Nanobody substitutions against a ray phosphodiesterase

The target is high affinity cGMP-specific 3',5'-cyclic phosphodiesterase 9A-like isoform X3, from Batoidea.

Target sequence: MLSCIEYMFHSLGLVNQFNINGITLKRWLLSVQENYRENPFHNFRHSFCVTQTMHGMIQLCELQARLKPIDILILMTSAVCHDLDHPGLNNT

Starting nanobody, numbered sequentially like the target: QVQLQESGGGLVQAGGSLRLSCAASGTSVSRINVGWYRQAPGKQREWVAGIISAGLTAYADFVKGRFTISRDNAKNTVFLQMNSLKPEDTAVYYCNRIDPFYDEDDYPWGKGTQVTVSS

Folding the sequences together gives this model.
């Protein structure tokens, strides 16, 4: 699952466009996965399905032609973390 | 009433280093996406680097490995470590929130912090 998410970031050009270090991306994904394991009612497999759906939607709706590259990065990272109480969505 | 305040700018010779700070109040920096931007005289403001709320870092192409964005949750602060500075890095540097559903101008800009790189 982690390698597939890495591929999705690469296939959207995000890694090259934002100069994301490959080791940093892998380490970030591992950290996210560990945080899901600390919540028994959530798992990383569900997050993978949401992320795969987001990746497909970006391609099908041609969002890369409509949104700034940073917006695409934030959408993908939000999909990966969606069950981790996304801080950007819980601004209180 | 989220507020971000820039500091740490100054005058430095080419090849030198500076560390900029973006101190947050009204929220935890772990809950927001933060970007560093810069504006040179007579030019448009441009994005430099970003840190996503989950900790992923991203950089503009011109950075070329010279800058590092980081976050210290205990200090509620985002940093921009700038190394190998060039005269073309001379600008006012700002930090602000990033949200895909809002323009960056939908959040108030701070006063910024001046970085001047002399040759």
């Amino acid at each position: 699952m982690l390698s597939c998410i890495e591929y999705m970031f690469h296939s959207l050009g995000l890694v090259n466009q934002f100069n994301i270090n490959g080791i940093t991306l892998k380490r970030w994904l591992l950290s996210v996965q560990e945080n899901y394991r600390e919540n028994p009612f959530h798992n990383f497999r569900h997050s993978f399905c949401v992320t795969q759906t987001m990746h497909g939607m970006i391609q099908l709706c041609e969002l890369q032609a409509r949104l700034k590259p940073i917006d695409i990065l934030i959408l993908m990272t939000s999909a990966v973390c969606h069950d981790l109480d996304h801080p950007g969505l819980n601004n209180t | 009433q989220v507020q971000l305040q820039e500091s740490g700018g100054g005058l430095v010779q080419a090849g030198g280093s500076l560390r900029l700070s973006c101190a947050a109040s009204g929220t935890s920096v772990s809950r927001i996406n933060v970007g560093w931007y810069r504006q040179a005289p007579g030019k448009q403001r441009e994005w430099v680097a970003g840190i996503i709320s989950a900790g992923l870092t991203a950089y503009a192409d011109f950075v070329k490995g010279r800058f590092t964005i980081s976050r210290d949750n205990a200090k509620n602060t985002v940093f921009l470590q700038m190394n190998s500075l060039k005269p073309e890095d001379t600008a006012v540097y700002y930090c602000n929130r990033i949200d895909p559903f809002y323009d960056e101008d939908d959040y108030p800009w701070g006063k910024g912090t001046q970085v001047t790189v002399s040759s």

Every structure and outcome here is computed, and none is measured by experiment.

1. Following Ser53Ile + Pro100Gly, how does the binder compare with the starting design? Prediction: It binds better. The start has no reliable pose, whereas this candidate docks. Ile53 in CDR2 makes a backbone hydrogen bond to target Trp28 and rests against target Cys81, while Gly100 in CDR3 grazes target Asp71 and Ile74. Added hydrophobic surface, a freer loop or both may help. This candidate becomes the template, the design on which further substitutions are made.

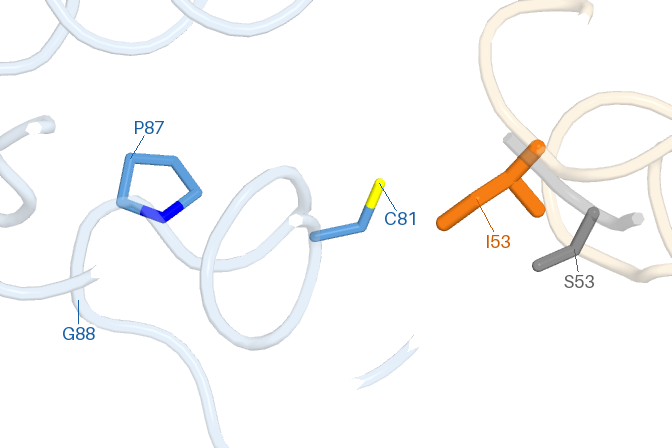
Ser53Ile near target Cys81, Pro87 and Gly88, with the old side chain gray, the new one orange and target residues blue. In every panel, a dashed line is a polar contact in that particular model; the text goes by what most predictions agree on, which may be fewer bonds.

2. Does Leu56Tyr undermine what the template does well? Prediction: Yes, severely. Leu56 in CDR2 nestles among target Ile20, Leu25 and Trp28, and with tyrosine no convincing pose emerges. This hydrophobic patch probably accommodates a large, polar-tipped ring poorly.

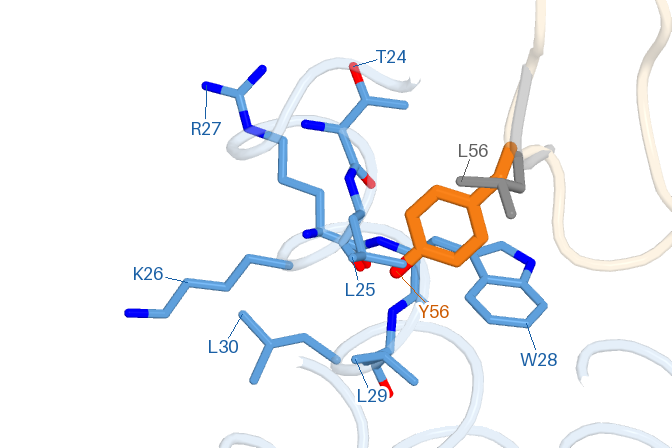
Leu56Tyr overlaid on the template's pose, near target Thr24, Leu25 and Trp28.

3. Assume Ile52Thr + Leu56Phe is introduced. Is binding expected to drop? Prediction: Yes, steeply. The template sets Ile52 against target Thr77 and Leu56 in its hydrophobic patch, but the candidate has no dependable pose. Lost hydrophobic surface at 52 or added bulk at 56 could be responsible.

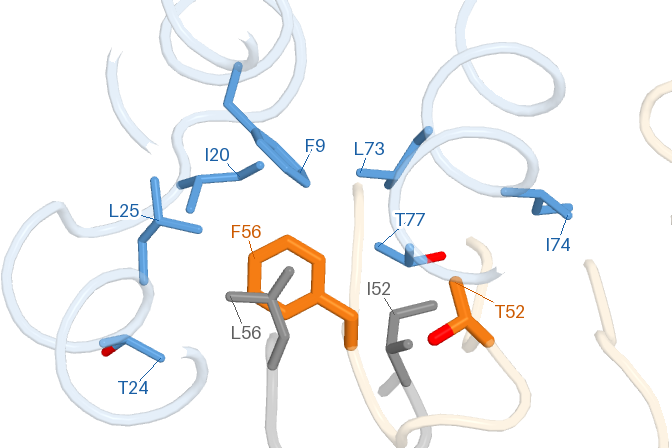
Ile52Thr + Leu56Phe with target Ile20, Leu25, Ile74 and Thr77.

4. Could Gly55Asp boost the modelled affinity? Prediction: Yes, it likely does. Gly55 in CDR2 brushes target Trp28, and aspartate adds only a light touch on target Thr24. These contacts explain little, though aspartate may suit the loop's turn. Asp55 joins the template.

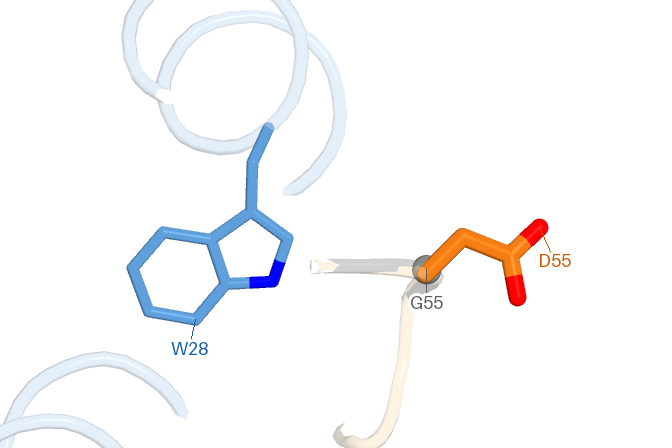
Gly55Asp beside target Trp28.

5. In what direction, if any, does Leu56Ile move binding? Prediction: Sharply downward. Leu56 lies against target Ile20, Thr24, Leu25 and Trp28, yet its isomer yields no reliable pose. Isoleucine is similarly hydrophobic but branches nearer the backbone, which suggests that this site selects for shape.

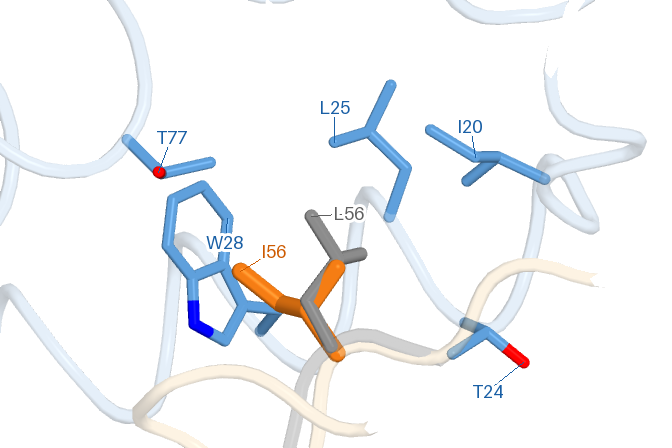
Leu56Ile overlaid on the template's pose, among target Ile20, Thr24, Leu25 and Trp28.

6. Can you tell how binding shifts, if at all, with Gly100Asp? Prediction: It hardly shifts. Glycine skims target Asp71 and Ile74, while aspartate leans more fully on Ile74. Any packing gain may be offset by placing a negative charge near target Asp71. The template keeps Gly100.

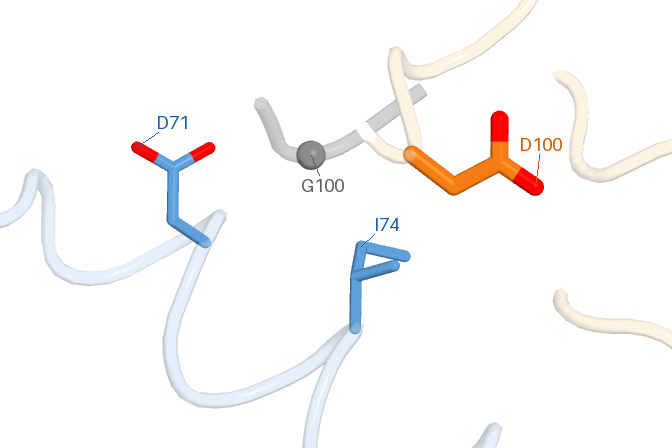
Gly100Asp with target Asp71 and Ile74.

7. Following Asn33Leu + Ile52Val + Ala54Ser + Tyr59Phe, how does the binder compare with the template? Prediction: It binds far worse. In the template, Asn33 in CDR1 grazes target Ile74, Ile52 meets target Thr77, Ala54 brushes target Trp28 and Val32, and Tyr59 makes backbone hydrogen bonds with target Phe18 and Asn19. The candidate has no trustworthy pose, and no single substitution can be blamed.

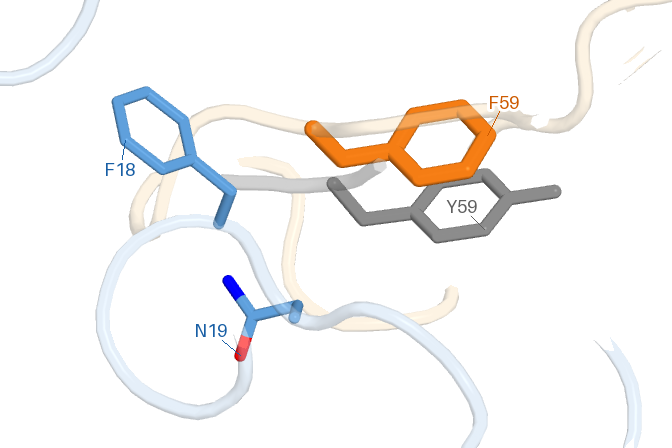
Tyr59Phe beside target Phe18 and Asn19.

8. Does Thr57Ile + Ala58Asp + Tyr59Phe + Phe101Gln undermine the template? Prediction: Yes, greatly. Before the change, Thr57 skims target Ile20 and Thr24, Ala58 sits against target Phe18, Tyr59 supplies its backbone bonds, and Phe101 covers target Leu75. Afterward, docking is uncertain. Polar groups at two hydrophobic contacts are plausible culprits, although neither is tested alone.

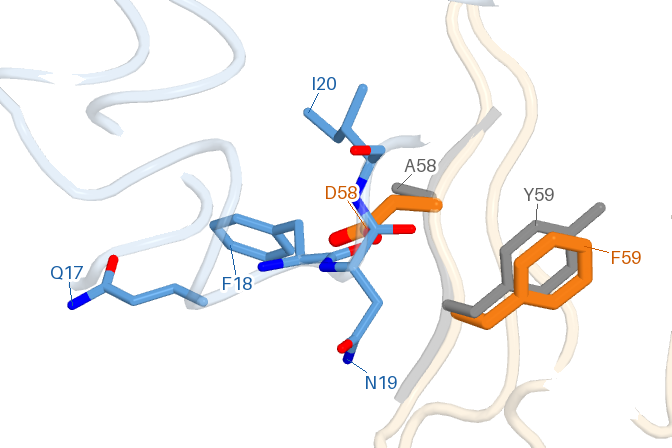
Ala58Asp + Tyr59Phe overlaid on the template's pose, near target Phe18, Asn19 and Ile20.

9. Suppose Ala58Trp is introduced. Is binding expected to drop? Prediction: Yes, by a wide margin. Alanine fits its methyl group against target Phe18, whereas tryptophan leaves the binder without a credible pose. There is probably little room so close to the backbone bonds of binder Tyr59.

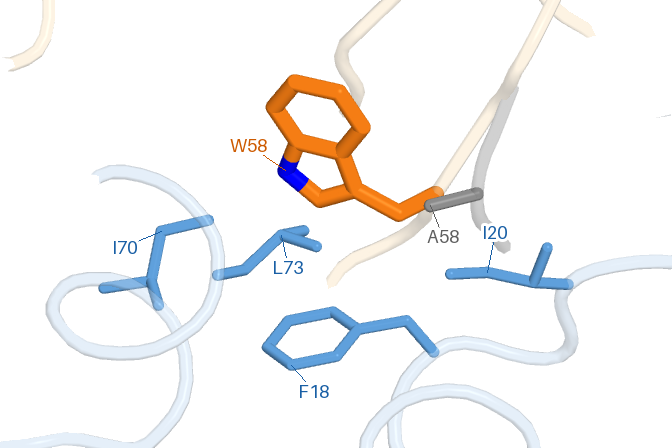
Ala58Trp with target Phe18, Ile20, Ile70 and Leu73.

10. Could Phe101Leu boost the modelled affinity? Prediction: No, it likely stays level. Phe101 in CDR3 contacts target Leu75, and leucine reaches target Leu67 and Asp71 as well. Either hydrophobic side chain seems adequate, and the template retains Phe101.

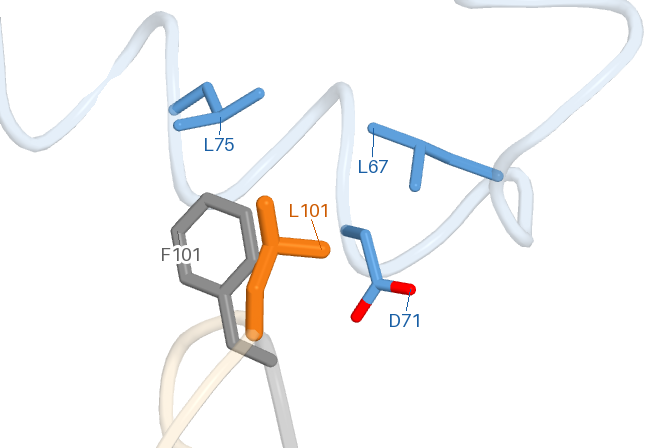
Phe101Leu with target Leu67, Asp71 and Leu75.

11. Which way, if any, does Asp55Tyr move binding? Prediction: Downward. Aspartate only brushes target Thr24 and Trp28. Tyrosine presses on target Trp28 and Asn91, and binder Ala54 gains contact with target Leu89. The added packing does not explain the loss, but the loop may prefer a small polar residue here.

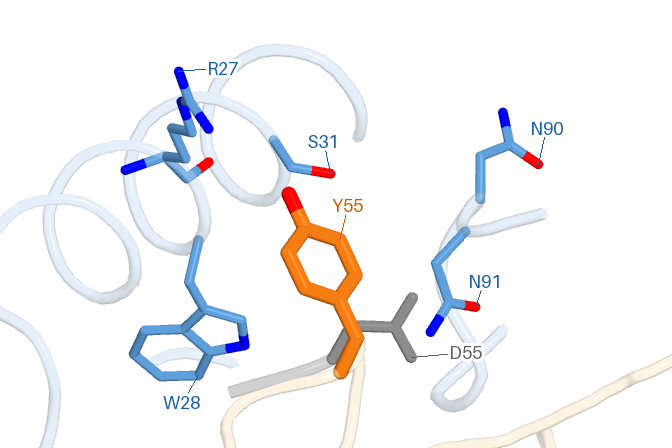
Asp55Tyr near target Arg27, Trp28 and Asn91.

12. How does binding shift, if at all, with Tyr59Gly + Gly100Ser? Prediction: It shifts downward. Gly59 preserves the backbone bonds to target Phe18 and Asn19, and Ser100 replaces glancing contacts with packing against target Ile74 and Leu75. Glycine may loosen the strand carrying those bonds, but the two effects cannot be separated.

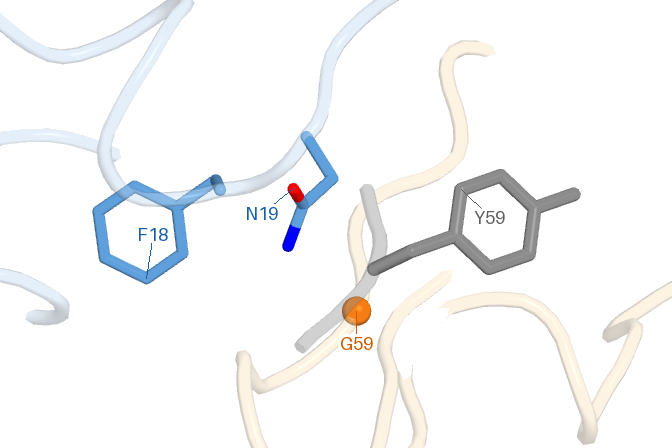
Tyr59Gly beside target Phe18 and Asn19.

13. Following Ile53Pro, how does the binder compare with the template? Prediction: It binds much worse. The backbone hydrogen bond to target Trp28, Ile53's only steady contact in this template, survives. The contacts therefore leave the loss unexplained, although proline's ring may strain CDR2.

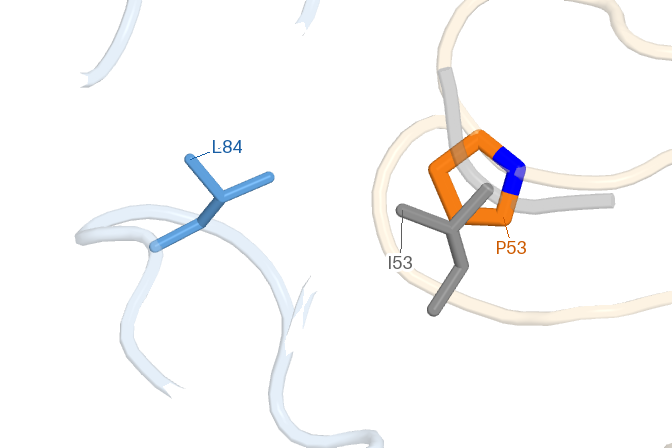
Ile53Pro near target Leu84.

14. Does Ile53Tyr undermine the template's hold on the target? Prediction: Yes, badly. Tyrosine keeps the bond to target Trp28, adds packing on target Val32 and Leu84, and hydrogen-bonds to target Asn35. Nothing in these contacts accounts for the drop, so isoleucine's particular shape may matter more than extra reach.

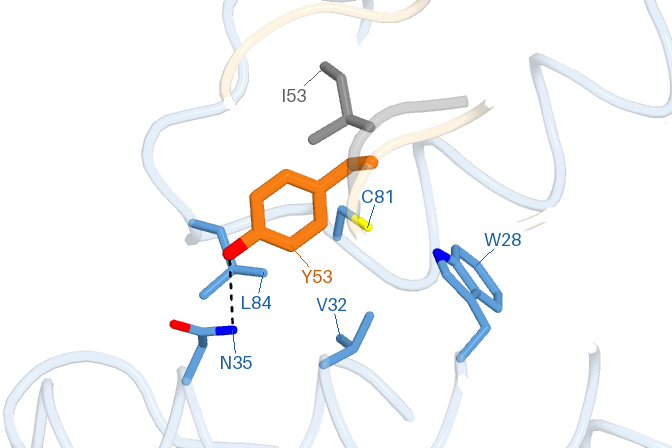
Ile53Tyr among target Trp28, Val32, Asn35 and Leu84.

15. Assume Ala54Met is introduced. Is binding expected to drop? Prediction: No, it rises. Alanine scarcely reaches target Trp28 and Val32, while methionine lies against target Ser31 and Val32, and binder Ile53 regains its contact with target Cys81. The long, flexible side chain probably fills space along the target helix. Met54 enters the template.

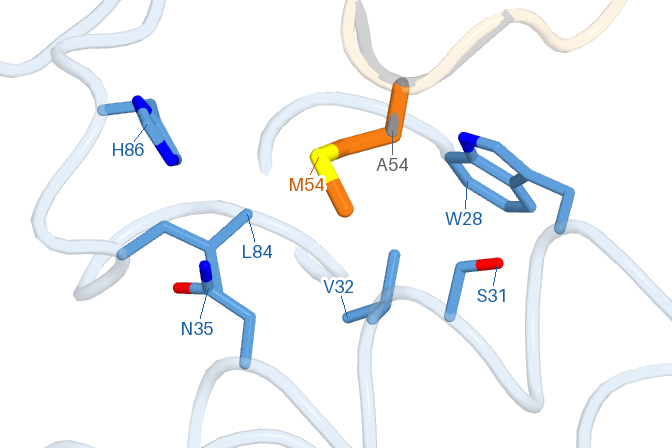
Ala54Met among target Trp28, Ser31, Val32, Asn35 and Leu84.

16. Could Ile53Val boost the modelled affinity? Prediction: No, it likely reduces it greatly. Ile53 bonds to target Trp28 and rests on target Cys81. With valine the pose shifts, and both interactions give way to packing against target Trp28 and Thr77. Isoleucine's extra carbon apparently helps seat the loop.

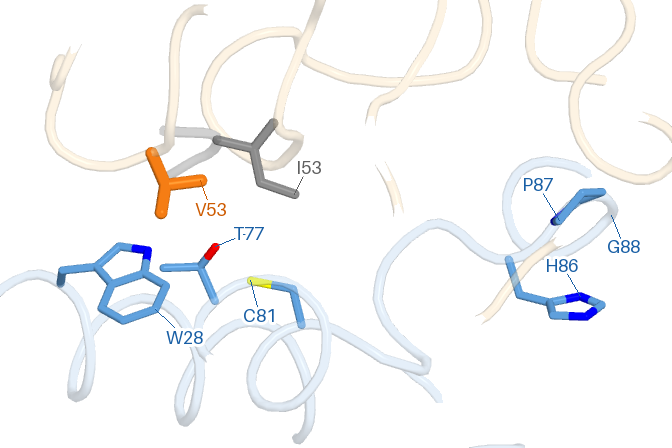
Ile53Val with target Trp28, Thr77 and Cys81.

17. In what direction, if any, does Val29Ala + Asp99Glu + Tyr102Gly + Asp103Thr move binding? Prediction: Upward. Binder positions 29 and 103 have no steady target contact before or after. Position 99 still grazes target Ile74 but leaves Leu89, and position 102 trades light contact with target Leu89 and Asn90 for a touch on Asp71. Binder Phe101 gains a backbone hydrogen bond to that aspartate. A more flexible, less acidic CDR3 may settle there more easily, though no substitution earns the credit alone. All four pass into the template.

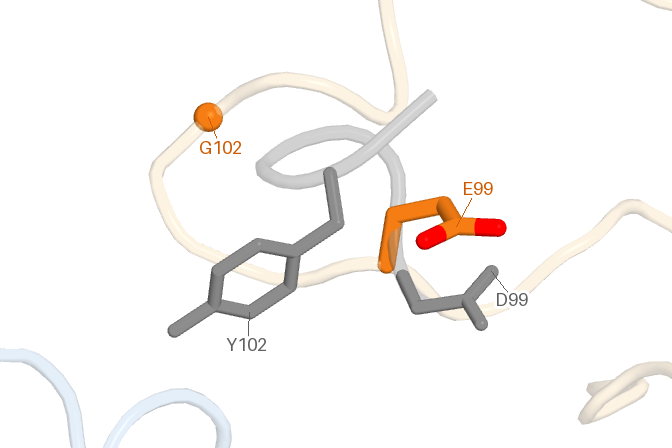
Asp99Glu + Tyr102Gly, with the earlier binder overlaid on the new pose and no target residue near enough to draw.

18. Can you say how binding shifts, if at all, with Glu99Tyr? Prediction: It shifts downward. Glutamate lightly touches target Ile74, whereas tyrosine finds no steady partner, and binder Phe101 loses its bond to target Asp71. The ring may disturb the shape of CDR3, and the template keeps Glu99.

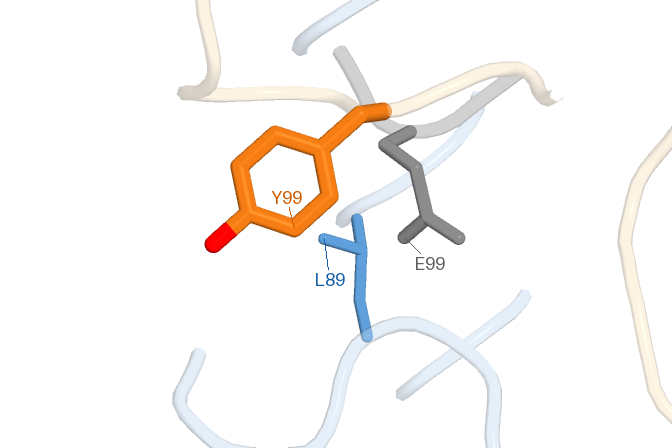
Glu99Tyr near target Leu89.

The best design is candidate 17, which has a confidently modelled interface and is predicted to bind far better than the start. It carries Val29Ala + Ser53Ile + Ala54Met + Gly55Asp + Asp99Glu + Pro100Gly + Tyr102Gly + Asp103Thr.

Final sequence: QVQLQESGGGLVQAGGSLRLSCAASGTSASRINVGWYRQAPGKQREWVAGIIIMDLTAYADFVKGRFTISRDNAKNTVFLQMNSLKPEDTAVYYCNRIEGFGTEDDYPWGKGTQVTVSS

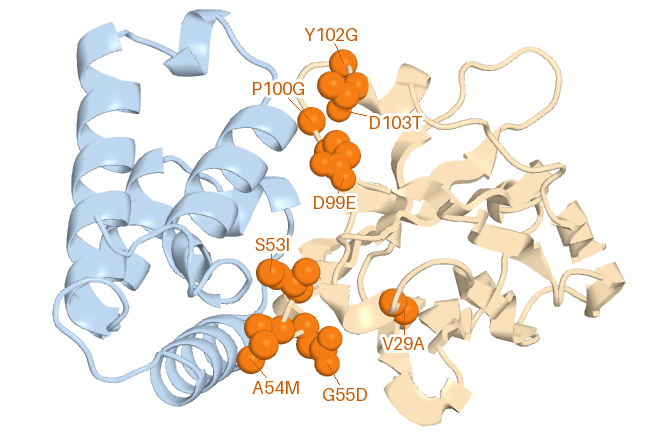
The final complex, with the target pale blue, the binder pale orange and side chains that differ from the start as orange spheres.

What, then, does this target want from a binder? The predictions favor a closely fitted, largely hydrophobic CDR2. Ile52 meets target Thr77, Ile53 engages target Trp28 and Cys81, Met54 spans target Ser31, Val32, Asn35 and Leu84, and Leu56 fits among target Ile20, Thr24, Leu25 and Trp28. Aspartate is preferred at binder position 55 and a small alanine at 58, next to Tyr59 and its backbone bonds with target Phe18 and Asn19. From the binder's framework, Trp47 rests on the same Phe18 and Asp61 hydrogen-bonds to Asn19.

In CDR3, the favored design places Ile98 against target Ile70 and Ile74, and a hydrophobic residue at 101 against target Leu75, with a backbone bond to target Asp71. The predictions argue against replacing the binder's Ile53 or Leu56, even with close relatives, and against large aromatic rings at its positions 53, 55, 56, 58 and 99, even where they add contacts.